The target is a bacterial ABM domain-containing protein. Its binding site is largely helical, with hydrophobic side chains set among charged and polar ones, and extends onto an adjoining loop. The binder is a nanobody, numbered sequentially along its chain rather than by an antibody scheme. Every structure and every verdict on binding here comes from computation, not experiment.

Target sequence: MMYATLLTLNLGPGMRSVAEKLADQFTLVIRGMKGFKSQIHFGDETAGEYSSVTIYESKEDAEASMTANRPKLEQAIKDIVKGPPTIKIYEVYEPKT

Starting nanobody: QVQLVESGGGLVQPGRSLRLSCAASGYGVGRGSMAWYRQAPGKQRELVASINIIDKTRYADSVKGRFTISRDNGKNTVYLQMNSLKPEDTAVYYCNVAFTDYWGQGTQVTVSS

Modelled complex:
């Protein structure tokens, strides 16, 4: 069963270029994680909220990636964010036709 | 492929200056945090300086006021200006894309009277 992680950052308005740089930098790390399948990035510039969903092959892979990368993320954003990041894990369900 | 090549090291007398360069390819140095580390013989690699994605710089206490990290996105190069060099600054200096395993091969700095 695949698992998804949802990461959300609150940077505030006017921080789109910063969010894009964070995404570019952490894509280098995330794409190399065991069980990585895909990732999409999205956000709301007016709200200053930026998110990514990352799909992993298994729960174990998702949890290992979070454990390895949460400290790196927290260090990278400590001078930038307007609050702590949120990271949540979900089971993936693909609708049947 | 990301590659980092350091240059500018050498043998200098105490009190002199050196400027290290880290030329990147396959990665834009302005796209993320960049760092300089150093490793002296028999010691662990230590962080010397970093520059984050909003250009905030941080320094090890041992180099504050003497060293300056900067980058030139047009030349895709990160610099470490090292002033008032001391024998304890003797080490191999490495450039790093922060939070990743991308490292240069290093450049030797030797400060000796």
């Amino acid at each position: 069963m695949m698992y998804a992680t949802l990461l959300t950052l609150n940077l505030g308005p006017g921080m789109r270029s910063v969010a894009e740089k964070l995404a570019d930098q952490f894509t280098l790390v995330i794409r190399g994680m065991k069980g990585f399948k895909s990732q999409i990035h999205f956000g709301d510039e007016t709200a200053g909220e930026y998110s990514s969903v990352t799909i992993y092959e298994s729960k174990e892979d998702a949890e290992a990636s979070m454990t390895a990368n949460r400290p790196k993320l927290e260090q990278a954003i400590k001078d930038i964010v307007k609050g702590p990041p949120t990271i949540k894990i979900y089971e993936v369900y693909e609708p049947k036709t | 492929q990301v590659q980092l090549v350091e240059s500018g090291g050498g043998l200098v007398q105490p009190g002199r200056s050196l400027r290290l360069s880290c030329a990147a390819s396959g990665y834009g140095v302005g796209r993320g945090s960049m760092a300089w580390y150093r490793q002296a013989p028999g010691k662990q690699r230590e962080l010397v300086a970093s520059i984050n994605i909003i250009d905030k710089t941080r320094y090890a206490d041992s180099v504050k006021g003497r060293f300056t990290i900067s980058r030139d996105n047009g030349k895709n190069t990160v610099y470490l200006q090292m002033n008032s060099l001391k024998p304890e600054d003797t080490a191999v200096y490495y450039c790093n894309v922060a939070f990743t395993d991308y490292w240069g091969q290093g450049t030797q700095v030797t400060v000796s009277s």

At the outset, the nanobody's CDR1 meets target Asp24, Gln25 and Leu28. CDR2 covers target Val18, Lys21, Leu22 and Ile80 and reaches Lys78 and Asp79. CDR3 lies against target Gln25, Phe26, Leu28, Val29, Lys72, Gln75 and Ala76. Each step mutates the nanobody and is compared with the parent, the best design up to that point.

Step 1 combines Tyr27Trp in CDR1 with Tyr102Glu in CDR3. Both tyrosines rest on target Leu28. The pair is predicted to be tolerated, with essentially no change, and the parent stays. Trp27 spreads over target Asp24, Gln25 and Leu28, while Glu102 makes no lasting contact. A gain and a loss may cancel, or neither may matter much.

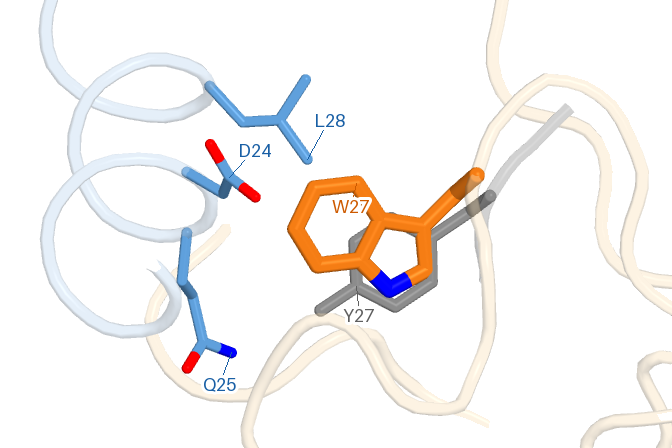
Tyr27Trp beside target Asp24, Gln25 and Leu28, with the old side chain gray, the new one orange and target residues blue. These views use one predicted model apiece and draw its polar contacts as dashes; only those that persist from model to model count as bonds in the text.

Step 2 alters CDR2 with Ile53Gln, Ile54Val and Lys56Asn. Ile53 sits against target Val18, Lys21, Leu22 and Ile80, Ile54 touches Ile80, and Lys56 forms a salt bridge with Asp79. Predicted affinity falls sharply. No reliable binding mode emerges, so new contacts cannot be read. Making a greasy contact polar, shortening its neighbor and removing a charge pair could all contribute.

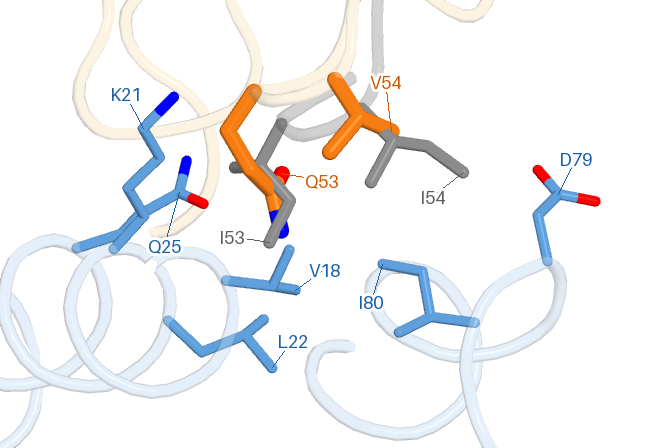
Ile53Gln and Ile54Val, overlaid on the parent's pose, near target Val18, Lys21, Leu22 and Ile80.

Step 3 makes Tyr27Arg and Ser33Asp in CDR1. Tyr27 leans on target Leu28, and the backbone of Ser33 hydrogen bonds to target Gln25. The variant is expected to be a stronger binder and becomes the parent. Asp33 keeps the backbone bond and also packs against Gln25, whereas Arg27 finds no stable partner. Binder Arg31 loses its salt bridge to target Asp24, and binder Ala98 its backbone bond to Gln25. A closer fit at position 33 plausibly outweighs these losses, though the mutations are not separated.

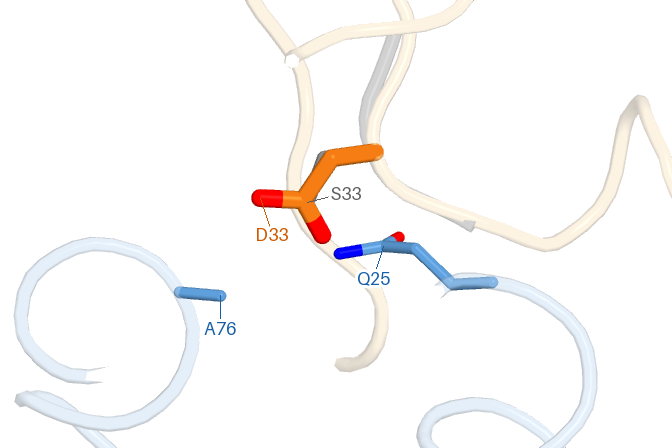
Ser33Asp with target Gln25 and Ala76.

Step 4 brings Arg31Tyr, Asp33Gly and Asn52Ile. Binder Arg31 now only grazes target Lys21, Asp33 holds target Gln25, and Asn52 in CDR2 hydrogen bonds to target Asp79. The calculation strongly disfavors the set and cannot place it with confidence. Glycine has no side chain to pack, and isoleucine cannot donate a side-chain hydrogen bond, so polar anchoring probably suffers in both loops.

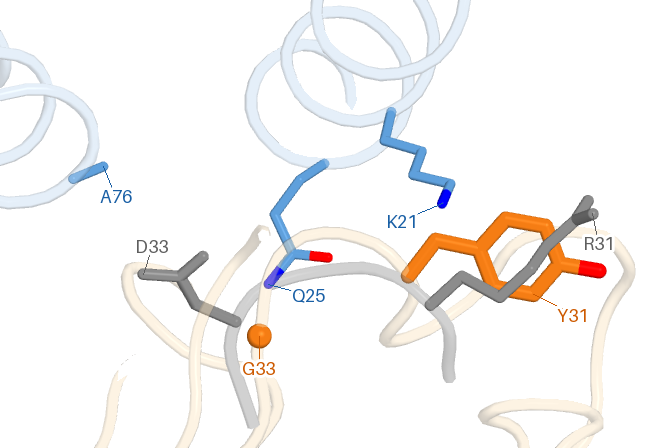
Asp33Gly and Arg31Tyr near target Lys21, Gln25 and Ala76.

In step 5, Asp33Asn changes the residue facing target Gln25, and Phe99Leu changes the CDR3 ring lodged among target Gln25, Phe26, Lys72, Gln75 and Ala76. These mutations are predicted to be very damaging, and the pose becomes uncertain. Leucine is hydrophobic but lacks a broad, flat face, so it may fill this site poorly. The lost charge at position 33 may also count.

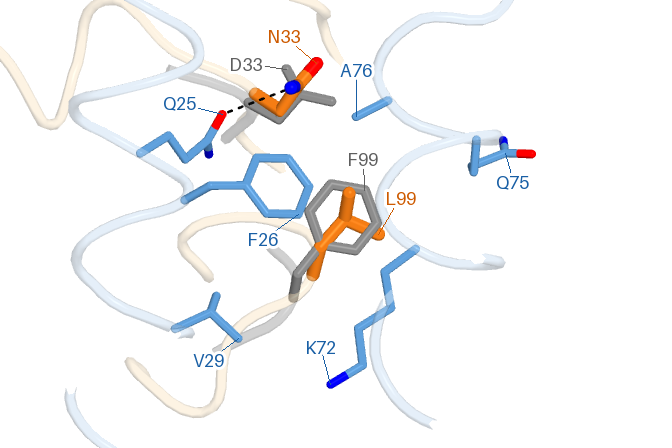
Phe99Leu and Asp33Asn with target Gln25, Phe26, Lys72, Gln75 and Ala76.

Step 6 pairs Arg58Tyr with Phe99Asp. Arg58, in CDR2, forms a salt bridge with target Asp79 while lying near the like charge of target Lys78; Phe99 occupies the site just described. A much weaker binder is expected, with no dependable docking. Any relief of repulsion from Lys78 seems small beside giving up the salt bridge and putting a short carboxylate where a ring was packed.

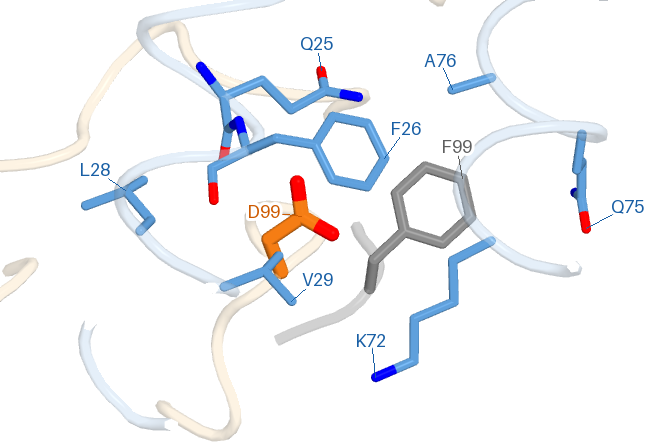
Phe99Asp, overlaid on the parent's pose, among target Phe26, Lys72, Gln75 and Ala76.

Step 7 introduces Asp33Glu and Ile54Glu. Asp33 engages target Gln25, and Ile54 lies across target Val18, Asp79 and Ile80. Predicted affinity drops steeply, and no trustworthy pose remains. Glu54 would bring a negative charge next to both Asp79 and nonpolar side chains, a likely penalty, while Glu33 may be too long for its place.

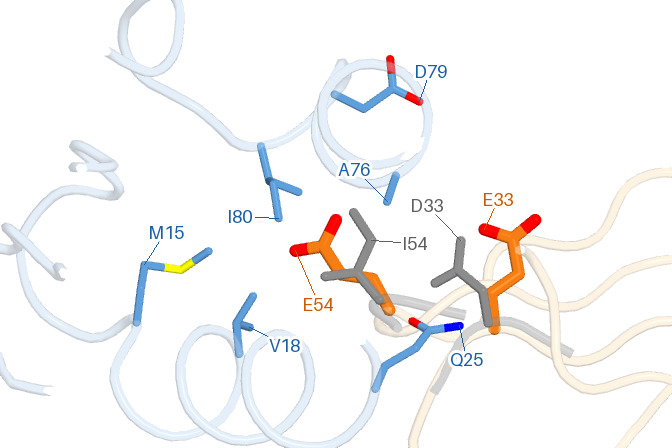
Ile54Glu and Asp33Glu near target Val18, Gln25, Asp79 and Ile80.

Step 8 tests Gly30Ser and Phe99Tyr. Gly30, in CDR1, has no persistent target contact; Phe99 nestles among target Gln25, Phe26, Lys72, Gln75 and Ala76. The pair is predicted to be advantageous and is carried forward. Tyr99 preserves that packing, hydrogen bonds to the backbone of Ala76, and uses its own backbone to bond to Lys72. Ser30 still stands clear of the target. The added hydroxyl, which can fix the ring in position, is the likelier source of the gain, although serine could influence the loop's shape.

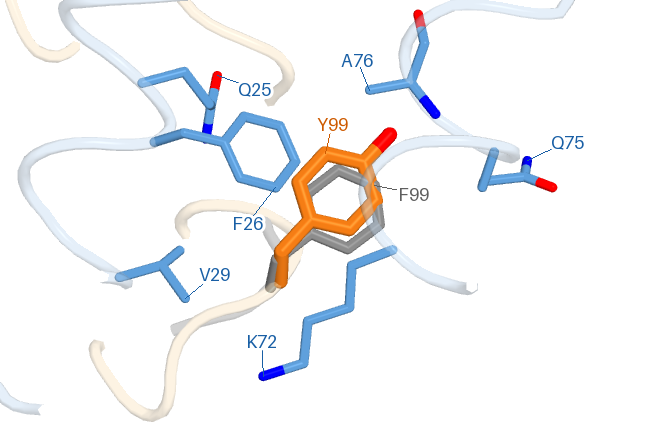
Phe99Tyr among target Gln25, Phe26, Lys72, Gln75 and Ala76.

Step 9 makes Asp33Asn, Arg58Lys and Tyr102Phe. In the parent, the backbone of Asp33 bonds to target Gln25, Arg58 pairs with target Asp79, and Tyr102 brushes target Leu28. Together they are expected to hurt considerably. Asn33 actually adds bonding and packing with Gln25, and Phe102 settles on Leu28. However, Lys58 loses the salt bridge while staying near target Lys78, binder Asn52 lets go of Asp79, and binder Tyr99 slips off target Gln25 and Phe26. The loosened hold on Asp79 is a plausible cause: lysine keeps arginine's charge without its reach or bonding geometry.

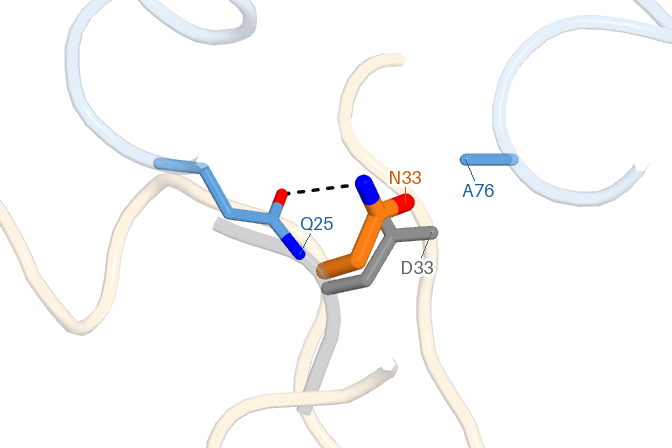
Asp33Asn with target Gln25 and Ala76.

Step 10 reworks CDR1 through Arg27Tyr, Gly28Ala and Gly32Ala. Neither Arg27 nor Gly28 holds a target contact, and Gly32 only skims target Gln25. Predicted affinity rises, and this design becomes the parent. The restored Tyr27 packs on target Asp24 and Leu28 and hydrogen bonds to the backbone of Asp24 and Gln25. Binder Arg31 regains its salt bridge with Asp24, and Asp33 adds a hydrogen bond to Gln25, though Ile53 leaves target Val18. The alanines make little or no contact. Since alanine is less flexible than glycine, they may steady the loop so that its other side chains engage.

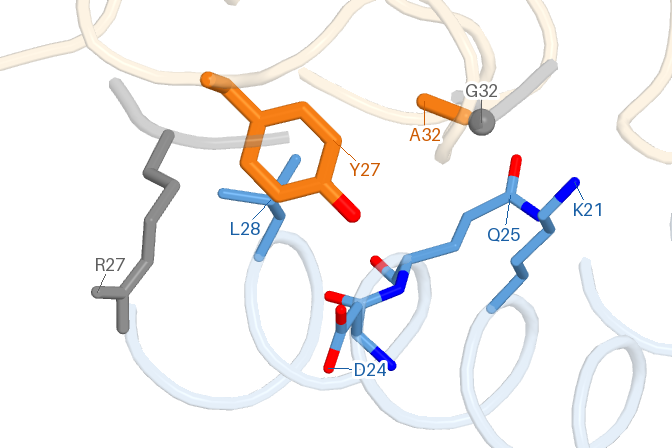
Arg27Tyr and Gly32Ala near target Lys21, Asp24, Gln25 and Leu28.

Step 11 consists of Arg31Gln and Tyr99Lys. Binder Arg31 lies along target Lys21 and pairs with Asp24. Tyr99 packs against target Gln25, Lys72, Gln75 and Ala76, with its backbone bonded to Lys72. This variant is heavily disfavored by the calculation, which settles on no clear pose. Glutamine cannot form the salt bridge, and Lys99 would replace a ring with a flexible cation close to Lys72, so both are plausible liabilities.

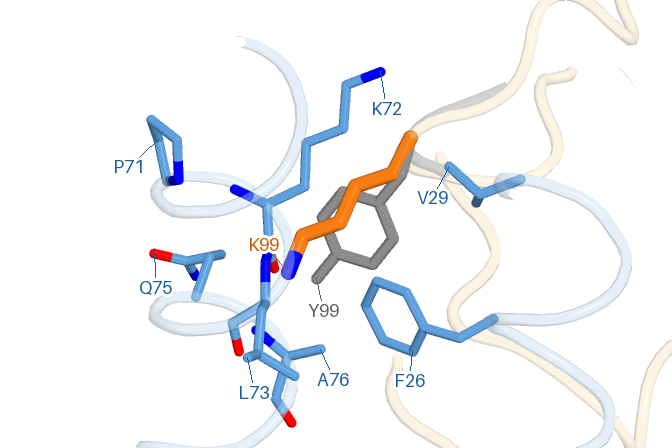
Tyr99Lys, overlaid on the parent's pose, near target Phe26, Lys72, Gln75 and Ala76.

Step 12 applies Arg31Leu, Asp33Ile and Arg58Pro to the binder residues that engage target Asp24, Gln25 and Asp79, respectively. The result is expected to be a far weaker binder. Leu31 makes only glancing contact, Ile33 keeps the backbone bond and packing but loses the side-chain bond to Gln25, and Pro58 disengages. Binder Asn52 and Ile54 also lose Asp79, and Ile53 loses target Ile80. New contacts elsewhere, including binder Thr100 on target Leu28, apparently cannot replace the polar network.

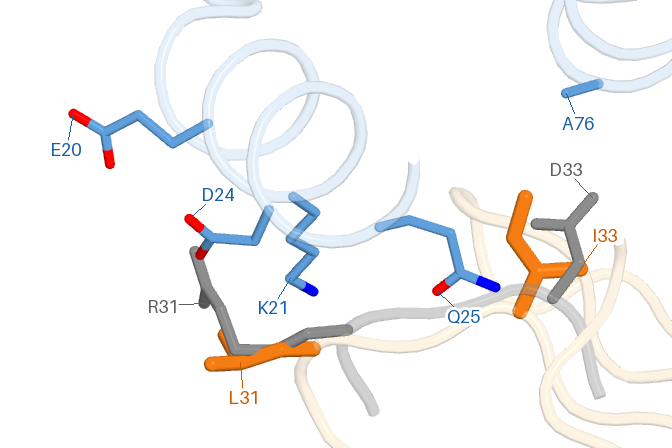
Arg31Leu and Asp33Ile near target Lys21, Asp24 and Gln25.

Step 13 uses Asp33Ser and Tyr99Phe to restore the starting residues at these positions. Asp33 bonds to and packs on target Gln25, while Tyr99 fills the site between Gln25 and target Lys72, Gln75 and Ala76. Predicted affinity falls a long way. Ser33 retains just the backbone bond. Phe99 still packs, touching target Phe26 rather than Gln25, but loses the bond to Lys72. This supports the value of Asp33 and Tyr99 as a pair without dividing the credit.

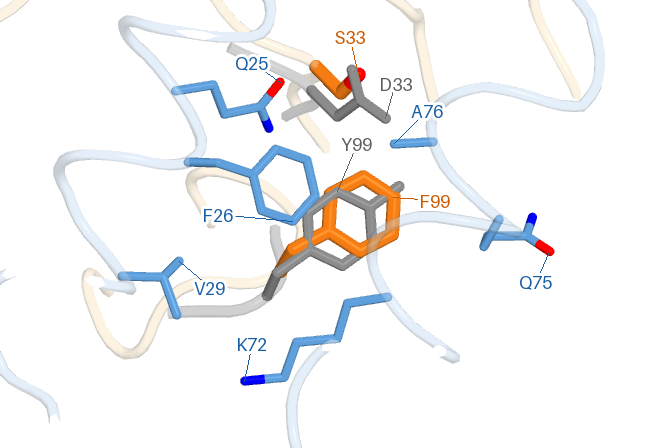
Tyr99Phe and Asp33Ser with target Gln25, Phe26, Lys72 and Ala76.

Step 14 combines Ile54Lys with Tyr99Asp. Ile54 covers target Val18, Asp79 and Ile80, and Tyr99 lies against target Gln25, Lys72, Gln75 and Ala76. The combination is predicted to be severely damaging and yields no credible pose. Each new charge has an opposite charge nearby, Asp79 or Lys72, but the lost packing and the cost of shedding water probably dominate.

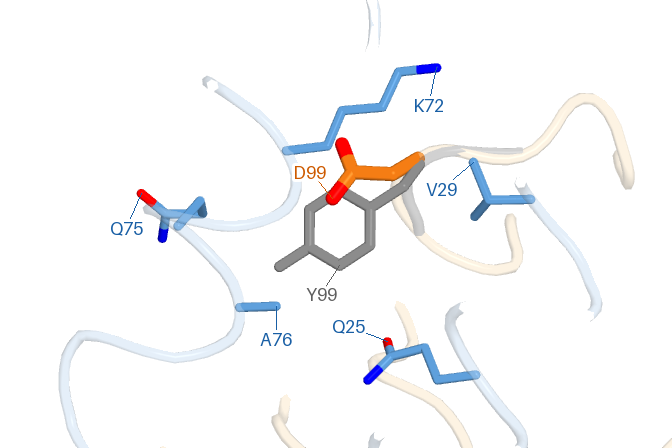
Tyr99Asp, overlaid on the parent's pose, near target Gln25, Lys72, Gln75 and Ala76.

Step 15 changes CDR3 with Tyr99Glu and Tyr102Phe. Tyr99 is seated as before, and Tyr102 lightly touches target Leu28 and target Arg31. The calculation disfavors this pair by a wide margin. Glu99 reaches only target Lys72 and Gln75, without the backbone bond, and binder Asp33 loses its side-chain bond to target Gln25. Phe102 packs on Leu28, but that seems poor compensation for the missing ring at position 99.

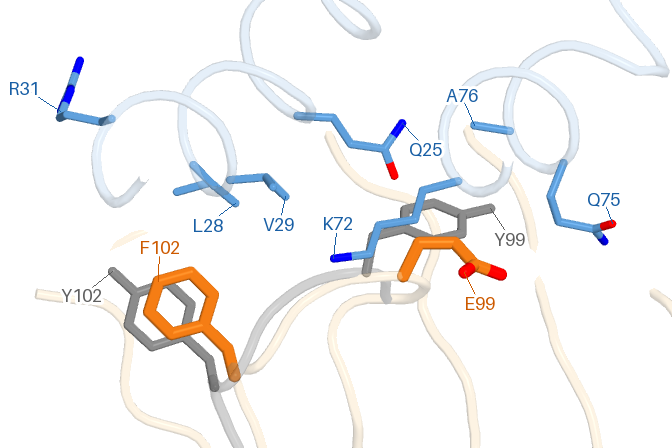
Tyr99Glu and Tyr102Phe near target Leu28, Lys72, Gln75 and Ala76.

Step 16 makes Asp33Glu and Tyr99Phe, at residues that both contact target Gln25, with Tyr99 also bonded to target Lys72. The mutations are expected to hurt greatly. Glu33 keeps only the backbone bond, and Phe99 again touches target Phe26 and loses the Lys72 bond. Keeping a negative charge at position 33 thus fails to rescue the phenylalanine variant. Side-chain length may matter there, or the missing hydroxyl may account for much of both this result and step 13.

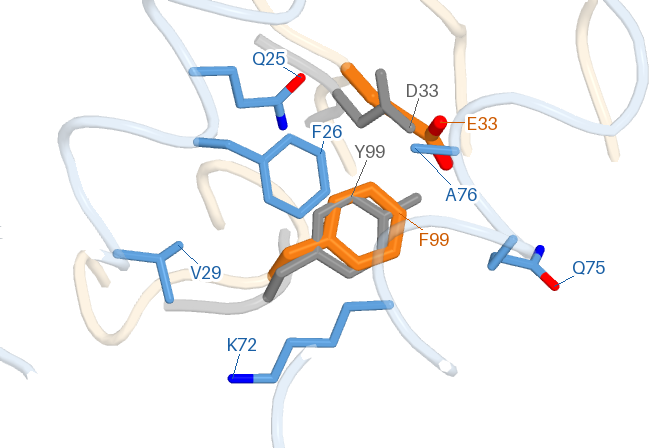
Tyr99Phe and Asp33Glu with target Gln25, Phe26, Lys72 and Ala76.

Step 17 involves Tyr27Phe, Ile54Trp and Tyr99His. Tyr27 bonds to the backbone of target Asp24 and Gln25, Ile54 rests on target Val18, Asp79 and Ile80, and Tyr99 sits by target Lys72, Gln75 and Ala76. A much weaker binder is predicted, with an unresolved pose. Phenylalanine lacks the bonding hydroxyl, tryptophan may crowd its site, and histidine is smaller and more polar than tyrosine. Any of these could be responsible.

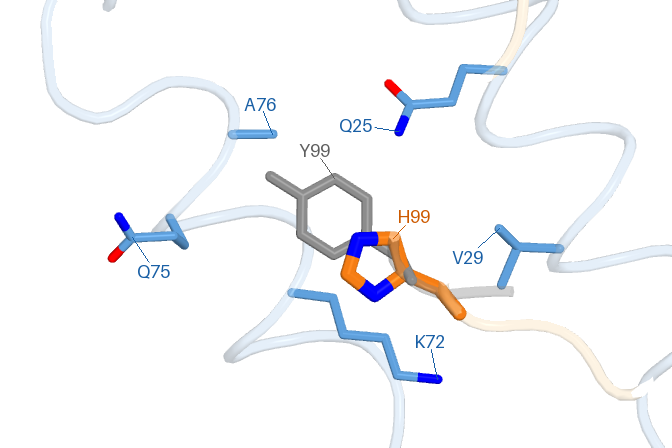
Tyr99His among target Gln25, Lys72, Gln75 and Ala76.

Step 18 makes Ser30Thr and Ile54Leu. Ser30 scarcely reaches target Lys21, while Ile54 spans target Val18, Asp79 and Ile80. Predicted affinity falls, though less drastically than in the preceding step. Thr30 remains marginal, Leu54 keeps only Ile80, and binder Asp33 loses its side-chain bond to target Gln25. Isoleucine branches nearer the backbone than leucine, and that shape may suit this surface better.

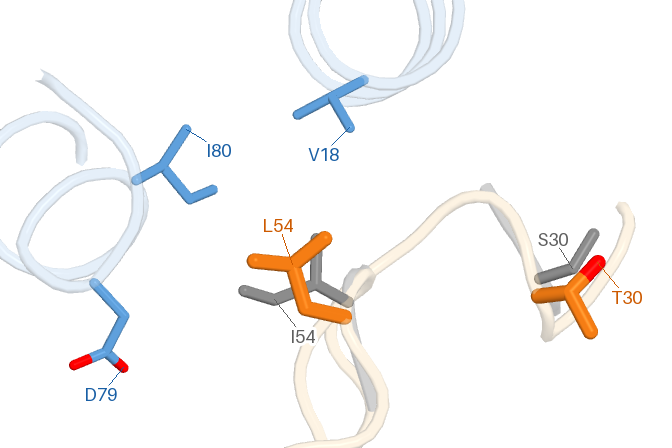
Ser30Thr and Ile54Leu, with target Val18, Asp79 and Ile80.

Step 19 pairs Tyr27Asn with Ile53Leu. Tyr27 packs on target Asp24 and Leu28 and bonds to the target backbone; Ile53 contacts target Lys21, Leu22 and Ile80. The variant is expected to be a weaker binder, and the parent stays. Asn27 loses steady contact, and Leu53 keeps Lys21 and Leu22 but misses Ile80. Asparagine is probably too short to stand in for tyrosine, and leucine may again be the poorer shape.

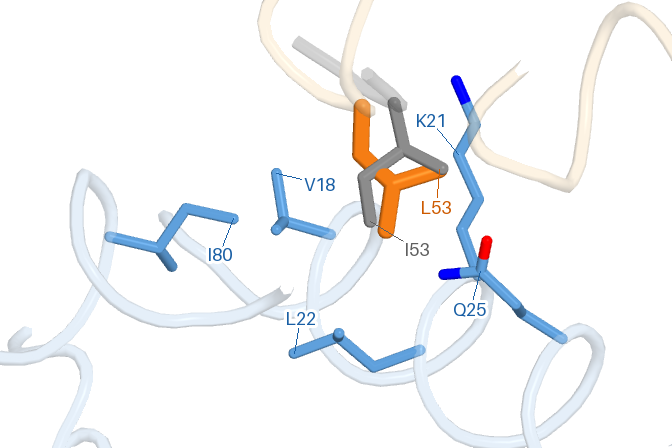
Ile53Leu near target Val18, Lys21, Leu22 and Ile80.

The best design overall is the one from step 10. It differs from the start by Gly28Ala, Gly30Ser, Gly32Ala, Ser33Asp and Phe99Tyr. Its interface is modelled with confidence, and its predicted binding is far stronger than that of the starting nanobody.

Final nanobody: QVQLVESGGGLVQPGRSLRLSCAASGYAVSRADMAWYRQAPGKQRELVASINIIDKTRYADSVKGRFTISRDNGKNTVYLQMNSLKPEDTAVYYCNVAYTDYWGQGTQVTVSS

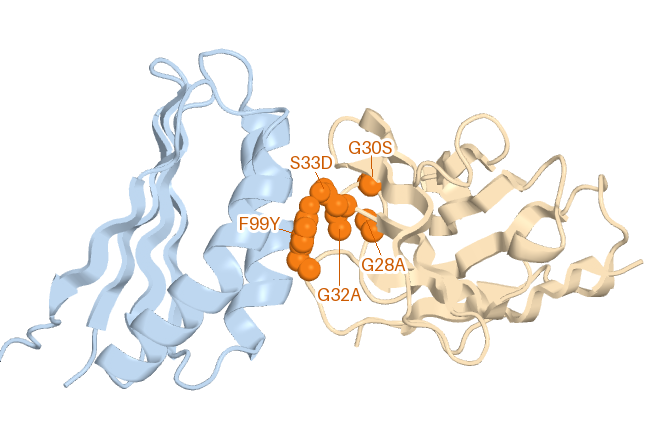
The final complex, with the target pale blue, the binder pale orange and side chains that differ from the start as orange spheres.

Because mutations always come in groups, the preference at any one position is an inference. The predictions favor tyrosine at binder position 99, packed among target Gln25, Lys72, Gln75 and Ala76, and aspartate at position 33 against Gln25. Elsewhere in CDR1 they favor Tyr27 on target Asp24 and Leu28, with Arg31 paired to Asp24, in a loop that has alanine or serine in place of glycine at positions 28, 30 and 32. In CDR2 they favor isoleucines at positions 53 and 54 over target Val18, Lys21, Leu22 and Ile80, and Asn52, Lys56 and Arg58 around target Asp79. Extra packing on Leu28 from binder positions 100 and 102 does not appear to make up for losses at these anchors.

The changes to avoid, by these predictions, are charged or smaller side chains at position 99, charges or bulk at position 54, and loss of the partners for target Asp24 and Asp79. Even close substitutions, such as leucine for isoleucine, lysine for arginine or glutamate for aspartate, appear only in disfavored variants, suggesting that this target asks for a particular shape as well as matching chemistry.